User: What chemical problem does this site on a bacterial phosphatase pose for a 63-residue minibinder?

Target: MSIEAVIFDFGGVIVPGGAEPIANQTESPFVQVERRFGLPSGFAFRWLYLENPAWMRLRVGEGSFEEWYDTSRRLIAERASPEAAEAFIEALTADRPPAFNPGMLELIGQLRGRYRLGLLSNAAPGLEEDLERKFRIAHLFDDIINSATVRLAKPDPRIFHLAAERLGVRPESCFFTDDLAHNVEAARAVGMTAHQFRGASELAAALRAAGVDVVDPLADPLSGR

Starting binder: MSDDDIDDALEQLLDMIDLLLLELVFAYASGDEEAFEKAVKRVPKRMIEELKKFRKKVRERAE

Predicted complex (target, then binder):
Amino acid sequence: MSIEAVIFDFGGVIVPGGAEPIANQTESPFVQVERRFGLPSGFAFRWLYLENPAWMRLRVGEGSFEEWYDTSRRLIAERASPEAAEAFIEALTADRPPAFNPGMLELIGQLRGRYRLGLLSNAAPGLEEDLERKFRIAHLFDDIINSATVRLAKPDPRIFHLAAERLGVRPESCFFTDDLAHNVEAARAVGMTAHQFRGASELAAALRAAGVDVVDPLADPLSGR
Amino acid sequence: MSDDDIDDALEQLLDMIDLLLLELVFAYASGDEEAFEKAVKRVPKRMIEELKKFRKKVRERAE
């Protein structure tokens, strides 16, 4: 069965913001705050997202941004300090574009016109507008699924089936990548080929192993191509 | 290669150049000096490589 569609997570894959720093990945503002306050890797991701009940509601279109920020402040202040909490909220709400992870736009560009391209993100309301206006990459994708919009979130198997359906392919013809292991495993459980993201070079290699002819976007042009 | 094939190759080239430039511009605008330094080293080389690929396609048509 050949790959017909490639589906990307957004945060921690196309842009920084994943659970852990990845070599040759753009460093997220959360990692910078973690370093500033001497906090362990993954602290921001845990308390802003993974163990944040206000986030669990917001990512399926419930609750509010204010509830998320207030809950985040409380959780972080209890586990670090009020100063750290405000620094993380500032990083979360800053009105500046983050850098793209190196080579990811080029890799997506290599796939355009050859494969159906999907974006599948657990996100707050407003992602679609941000992709259009802030990041200016919405046009790269044939379909964009925001969990808050469809009111389903990874790792629920229904969102993976929805992604394949909206791209017009079977799950067995999808290649999915995400920085979170449990989302990768959930994609595999519905029949997708899936790769835990560790950087654009490793993603390119995983795509090639799945029969998708791409070149490593980070390879030195003077080395073998 | 027909004229339509060359037009398609040119469009693909321009799309790739735009994406490479977007990475560089956002690295600068983000304020992340390390991201910008890495992009400055990589992006121009990748753009040159894409231009060479396009020139090769043009030469093969004219052959």

Expert: The binder must cover greasy side chains while accommodating nearby charges and exposed backbone. Its first helix lies against target Phe100, Leu105 and Leu140 and reaches Arg112. Its second meets target Glu106 and the loop around Pro221. All structures and binding effects here are computed, not measured, and may be mistaken.

User: What happens with binder Leu22 to Ile, Arg42 to His and Lys53 to Tyr?

Expert: This variant ranks far lower, with no reliable placement. Leu22 originally rests on target Phe100 and Leu105, while Arg42 pairs with Glu106 and hydrogen-bonds to the Pro217 backbone. Either loss could matter more than changing Lys53, which has no steady contact.

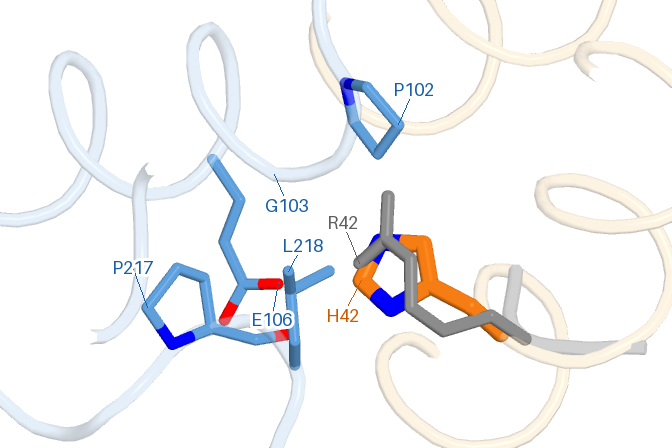
Arg42 to His near target Glu106, Pro217 and Leu218, with the old side chain gray, the new orange and target residues blue. Only one of the repeated predictions is pictured each time, with dashes for its possible hydrogen bonds; the text follows the consensus of the predictions, so the two can differ.

User: And Asp7 to Lys, Asp32 to Asn and Arg42 to Val?

Expert: The calculation strongly disfavors them and settles on no pose. Asp7 and Asp32 have little or no target contact, so suspicion falls on valine, which lacks arginine's reach and charge.

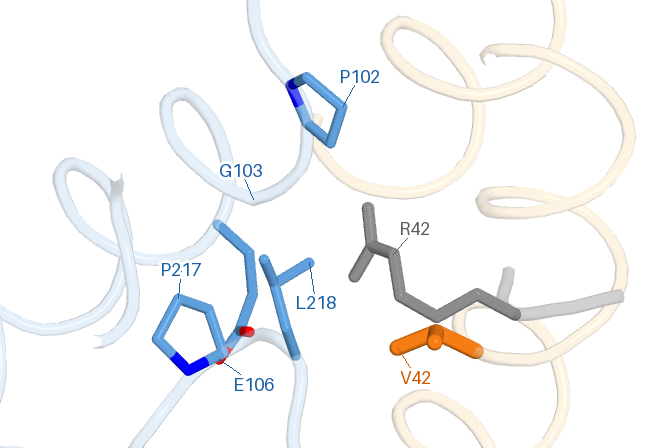
Arg42 to Val beside target Glu106, Pro217 and Leu218.

User: What about Met16 to Thr, Glu23 to Leu and Lys45 to Tyr?

Expert: They come out far behind, with the binder's position uncertain. In the baseline, Met16 covers target Glu106, Gly109 and Gln110, and Lys45 touches Pro221. Glu23 hydrogen-bonds to the target's Gly103 backbone, which a leucine side chain cannot do.

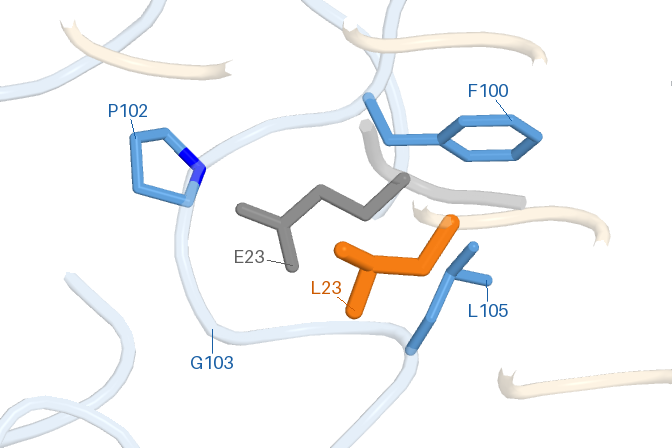
Glu23 to Leu near target Pro102, Gly103 and Leu105.

User: How do Phe26 to Tyr and Lys45 to Arg fare?

Expert: They are expected to hurt badly. Tyr26 keeps target Phe100 and Phe135 and hydrogen-bonds to the Lys134 backbone, while Arg45 trades Pro221 for a salt bridge with Asp220. Binder Ser30 loses target Pro98 and Ala99, so the new polar bonds may come with a poorer fit.

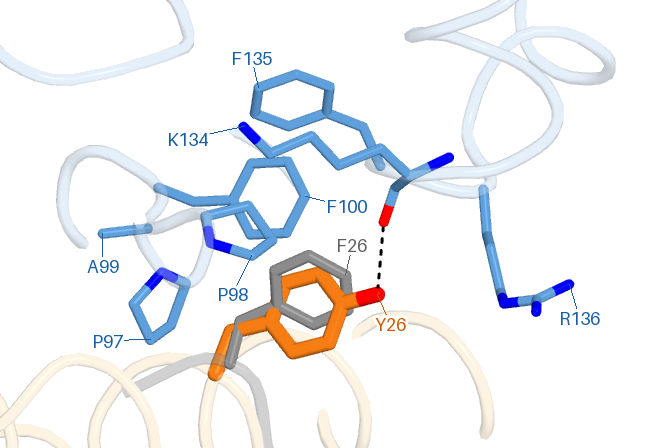
Phe26 to Tyr among target Pro98, Phe100, Lys134 and Phe135.

User: Then Phe26 to Leu, Lys45 to Ile and Arg46 to Gln?

Expert: The variant ranks much lower, and no dependable complex emerges. Neutral glutamine cannot keep Arg46's salt bridge with target Glu106, but the contacts at Phe100 and Pro221 are altered too, so the cause is unresolved.

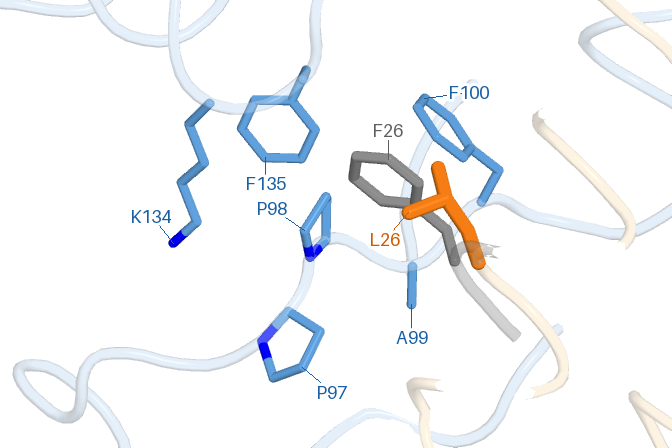
Phe26 to Leu near target Pro97, Phe100 and Phe135.

User: What of Leu20 to His, Phe26 to Val and Glu49 to Ser?

Expert: These are computed to be very unfavorable, leaving the docking unclear. The original side chains lie against target Glu106, Phe100 and Pro221 respectively, and no one substitution can be singled out.

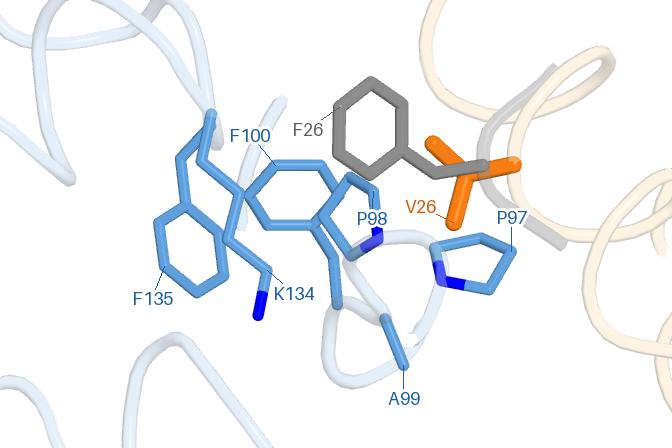
Phe26 to Val near target Pro97, Phe100 and Phe135.

User: Suppose Glu23 to Arg, Ala29 to Phe and Arg46 to Glu?

Expert: That variant falls far behind in the prediction and has no trustworthy pose. Reversing the charges plausibly spoils the Gly103 hydrogen bond and sets an acid against target Glu106. Ala29 has no steady contact to lose.

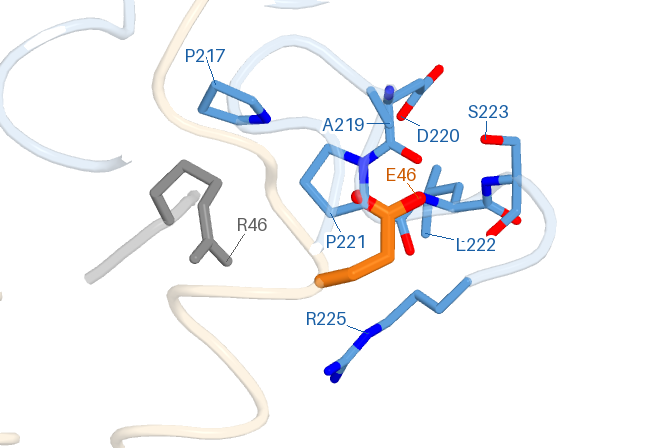
Arg46 to Glu, overlaid on the baseline's pose, near target Pro217, Asp220 and Pro221.

User: How about Asp15 to Glu and Phe26 to Ser?

Expert: The pair ranks higher and becomes the baseline. The longer Glu15 keeps the salt bridge to target Arg112 and also packs against it. Ser26 retains only Phe100, and binder Ala29 now meets target Pro97 while Ser30 leaves Pro98 and Ala99. A small side chain may let the helix settle differently, though neither substitution is isolated.

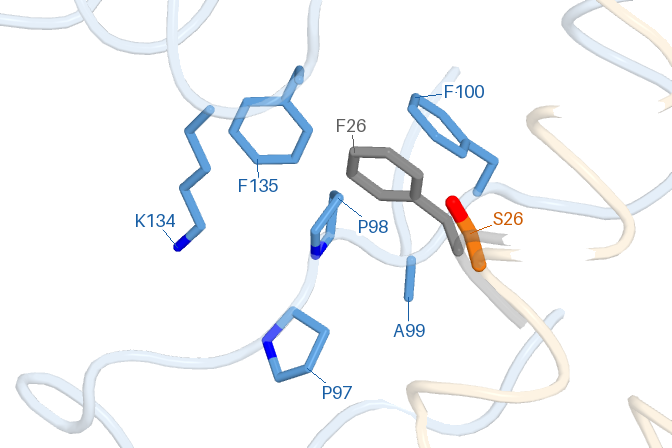
Phe26 to Ser beside target Pro97, Phe100 and Phe135.

User: From there, Asp4 to Glu and Ala29 to Leu?

Expert: The ranking is about level, so the baseline stays. Position 4 remains off the interface, and leucine touches target Pro97 just as alanine does.

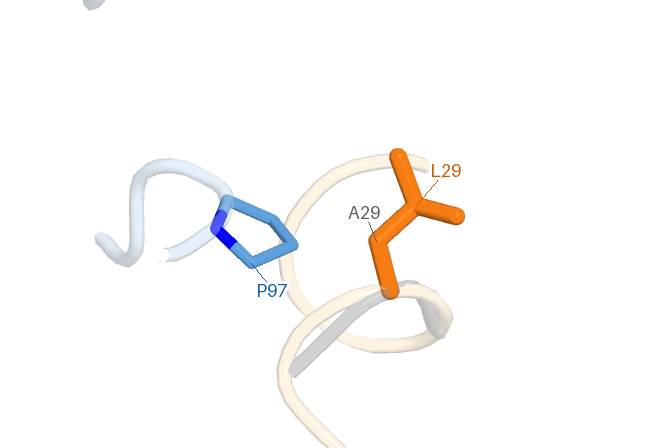
Ala29 to Leu next to target Pro97.

User: And Gln12 to His, Leu14 to Ile and Glu49 to Ala?

Expert: This variant comes out ahead, and all three carry forward. His12 grazes target Gly109 and Gln110, Ile14 makes no steady contact, and Ala49 still packs on Pro221. Removing an acid near target Asp220 might help, but the credit cannot be divided. The gain comes despite binder Arg42 losing its salt bridge to Glu106.

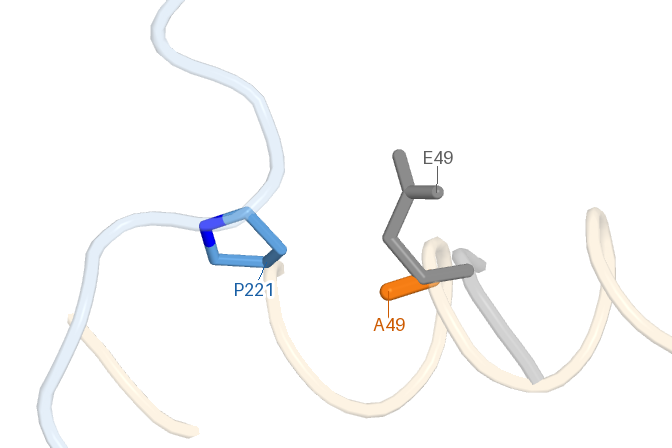
Glu49 to Ala against target Pro221.

User: What do Ile6 to Val, Ala29 to Leu and Lys52 to Glu do?

Expert: They leave the prediction essentially unchanged and are not kept. Val6 stays clear of the target, and Leu29 meets Pro97. Position 52 swaps a faint touch on target Leu222 for a salt bridge with Arg225, without evident benefit.

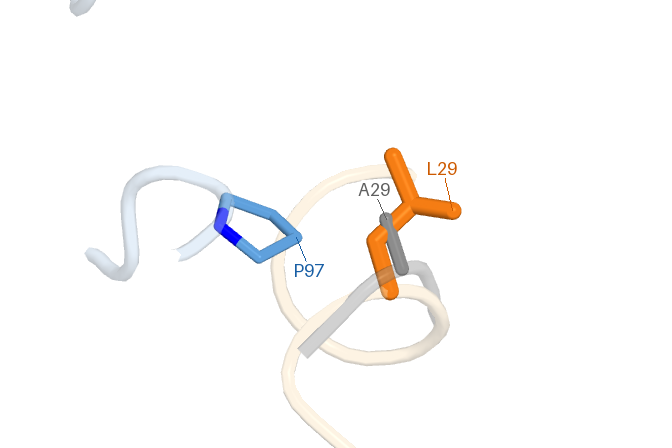
Ala29 to Leu beside target Pro97.

User: What about Ser26 to Gln, Arg42 to Trp and Ala49 to Met?

Expert: The calculation heavily disfavors this set and cannot place the binder with confidence. Each adds bulk at an existing contact, on target Phe100, Leu218 and Pro221 respectively, so crowding is a possible cause.

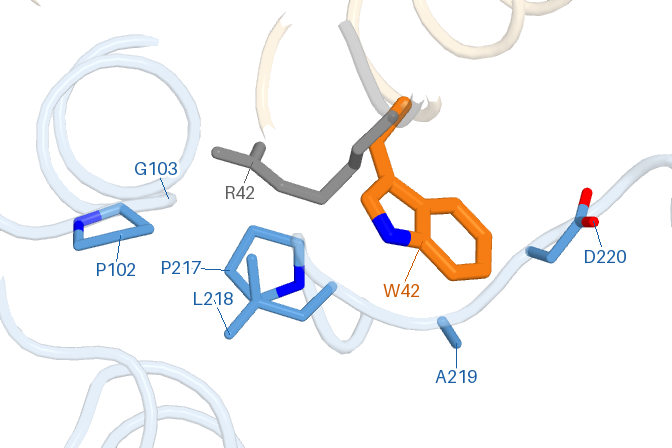
Arg42 to Trp near target Pro217, Leu218 and Asp220.

User: And Leu20 to Ala, Arg42 to Lys and Ile48 to Asn?

Expert: A large drop in rank follows. Lys42 keeps target Leu218 and hydrogen-bonds to the Pro217 backbone, but Ala20 loses Glu106, Asn48 loses Leu222, and binder Arg46 slips off Pro217. Lost nonpolar packing is the likely cost.

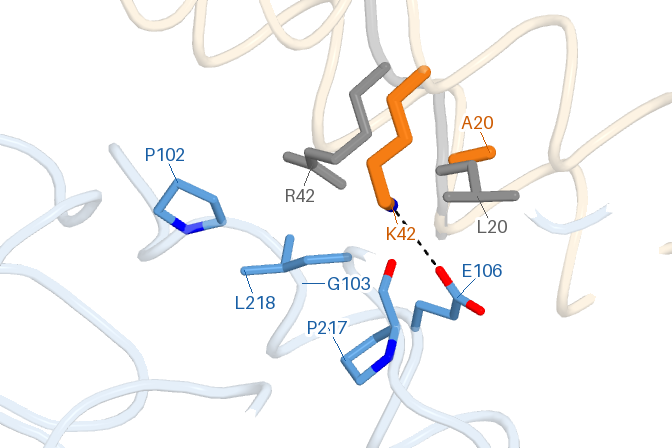
Arg42 to Lys and Leu20 to Ala around target Glu106, Pro217 and Leu218.

User: How do Glu23 to Gln and Ala49 to Gly compare?

Expert: They are expected to hurt considerably. Gln23 leaves target Pro102 and Gly103 for the Asn101 backbone. Gly49 scarcely reaches Pro221, and glycine tends to weaken helices. Binder Arg46 loses target Pro217, and Arg42's renewed salt bridge to Glu106 does not rescue the variant.

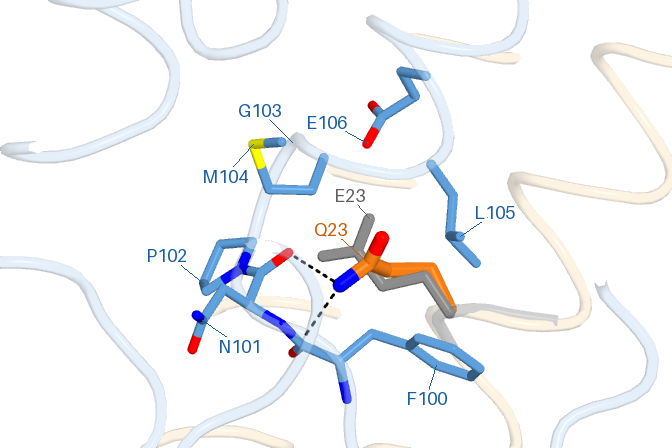
Glu23 to Gln near target Asn101, Pro102 and Gly103.

User: What of Val25 to Glu and Ala29 to Leu?

Expert: The calculation has no real preference, and the baseline holds. Glu25 gains a salt bridge with target Arg136 where valine had no steady contact, and Leu29 stays on Pro97. Exposed charge pairs often gain little over contact with water, which may apply here.

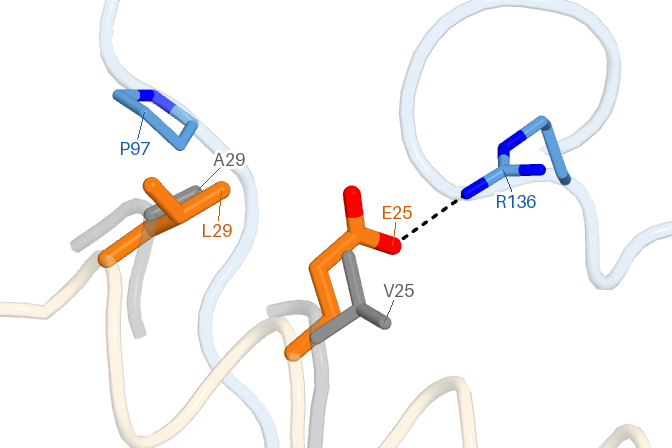
Ala29 to Leu and Val25 to Glu with target Pro97 and Arg136.

User: Then His12 to Tyr, Glu23 to Gln and Arg46 to Asn?

Expert: Together they are computed to be strongly unfavorable. Tyr12 only brushes the target, like histidine. Gln23 keeps the Gly103 hydrogen bond but shifts from Pro102 to Leu105 and Glu106. Asn46 replaces a salt bridge to target Glu106 with a hydrogen bond, while Arg42 pairs with that acid again. Charge at binder positions 23 or 46 may matter beyond hydrogen bonding.

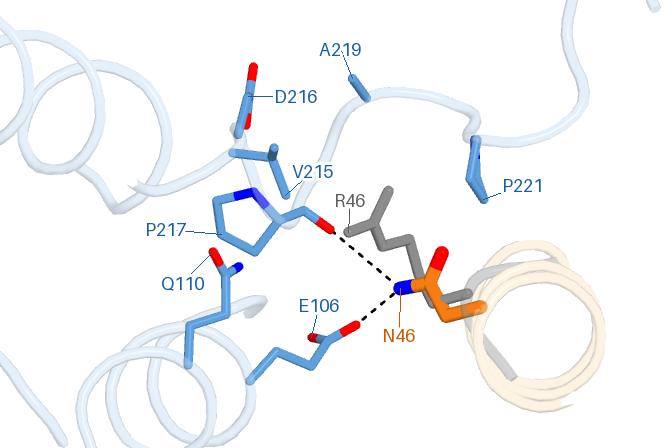
Arg46 to Asn near target Glu106, Pro217 and Pro221.

User: And Leu20 to His with Glu23 to Ser?

Expert: This pair ranks far lower. His20 still lies on target Glu106, but Ser23 hydrogen-bonds to that residue in place of Gly103 and loses Pro102. Serine is probably too short to stand in for glutamate, though histidine may share the blame.

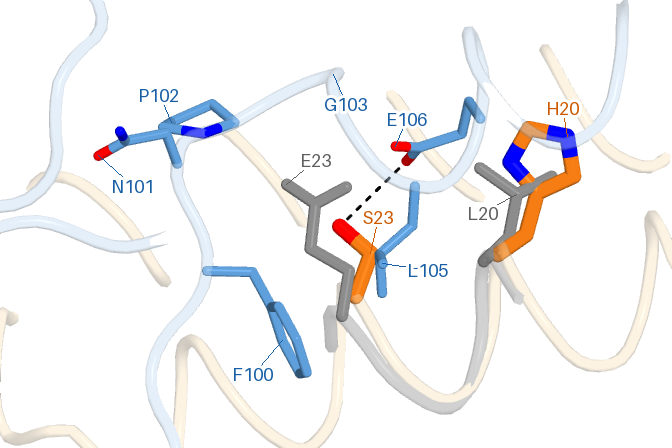
Glu23 to Ser and Leu20 to His near target Pro102, Gly103 and Glu106.

User: What about Lys56 to Glu and Arg61 to Ile?

Expert: They are computed to be roughly neutral, and the baseline stays. Neither second-helix position has a steady target contact before or after.

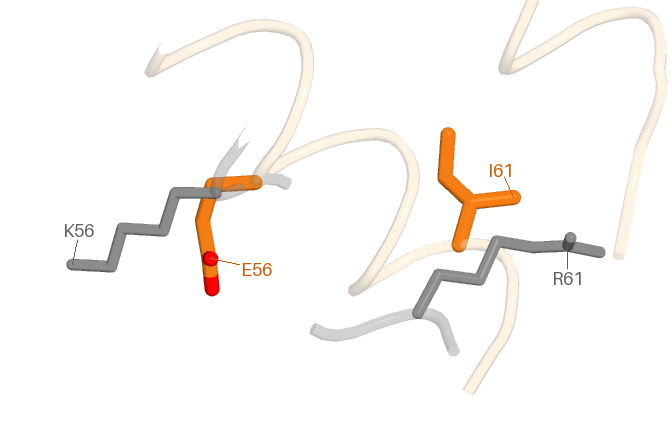
Lys56 to Glu and Arg61 to Ile, with no target residue close enough to draw.

User: Which design is best overall?

Expert: The one carrying Gln12 to His, Leu14 to Ile, Asp15 to Glu, Phe26 to Ser and Glu49 to Ala. It ranks higher than the start, with a confidently predicted interface.

Final binder: MSDDDIDDALEHLIEMIDLLLLELVSAYASGDEEAFEKAVKRVPKRMIAELKKFRKKVRERAE

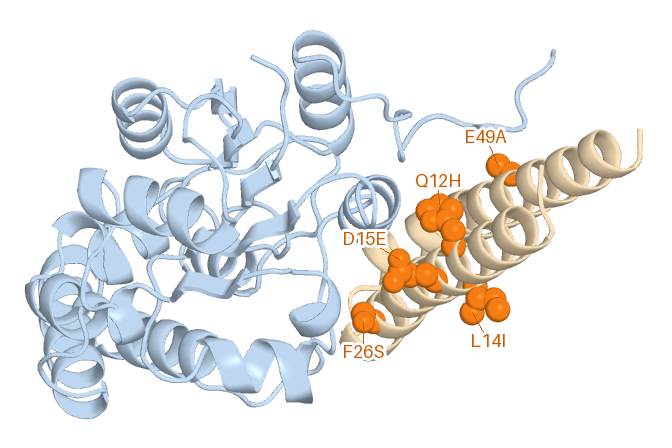
The final complex, with the target pale blue, the binder pale orange and side chains that differ from the start as orange spheres.

User: So what does this target want from a binder?

Expert: On the first helix, the predictions favor nonpolar Met16, Leu19, Leu20 and Leu22 over target Phe100, Leu105, Glu106 and Leu140. They favor glutamate at 15 for target Arg112, glutamate at 23 for the Gly103 backbone, and, alongside Glu15, a small serine at 26.

On the second helix, they favor Arg42 on target Leu218, Lys45 by Asp220, Arg46 paired with Glu106, nonpolar Ile48 on Leu222 and compact Ala49 on Pro221.

Avoid replacing Glu23, Arg42 or Arg46, or trimming the nonpolar contacts: every such variant ranks far lower, although always with other substitutions present. Extra bulk at 29 and added salt bridges at the rim bring no predicted gain.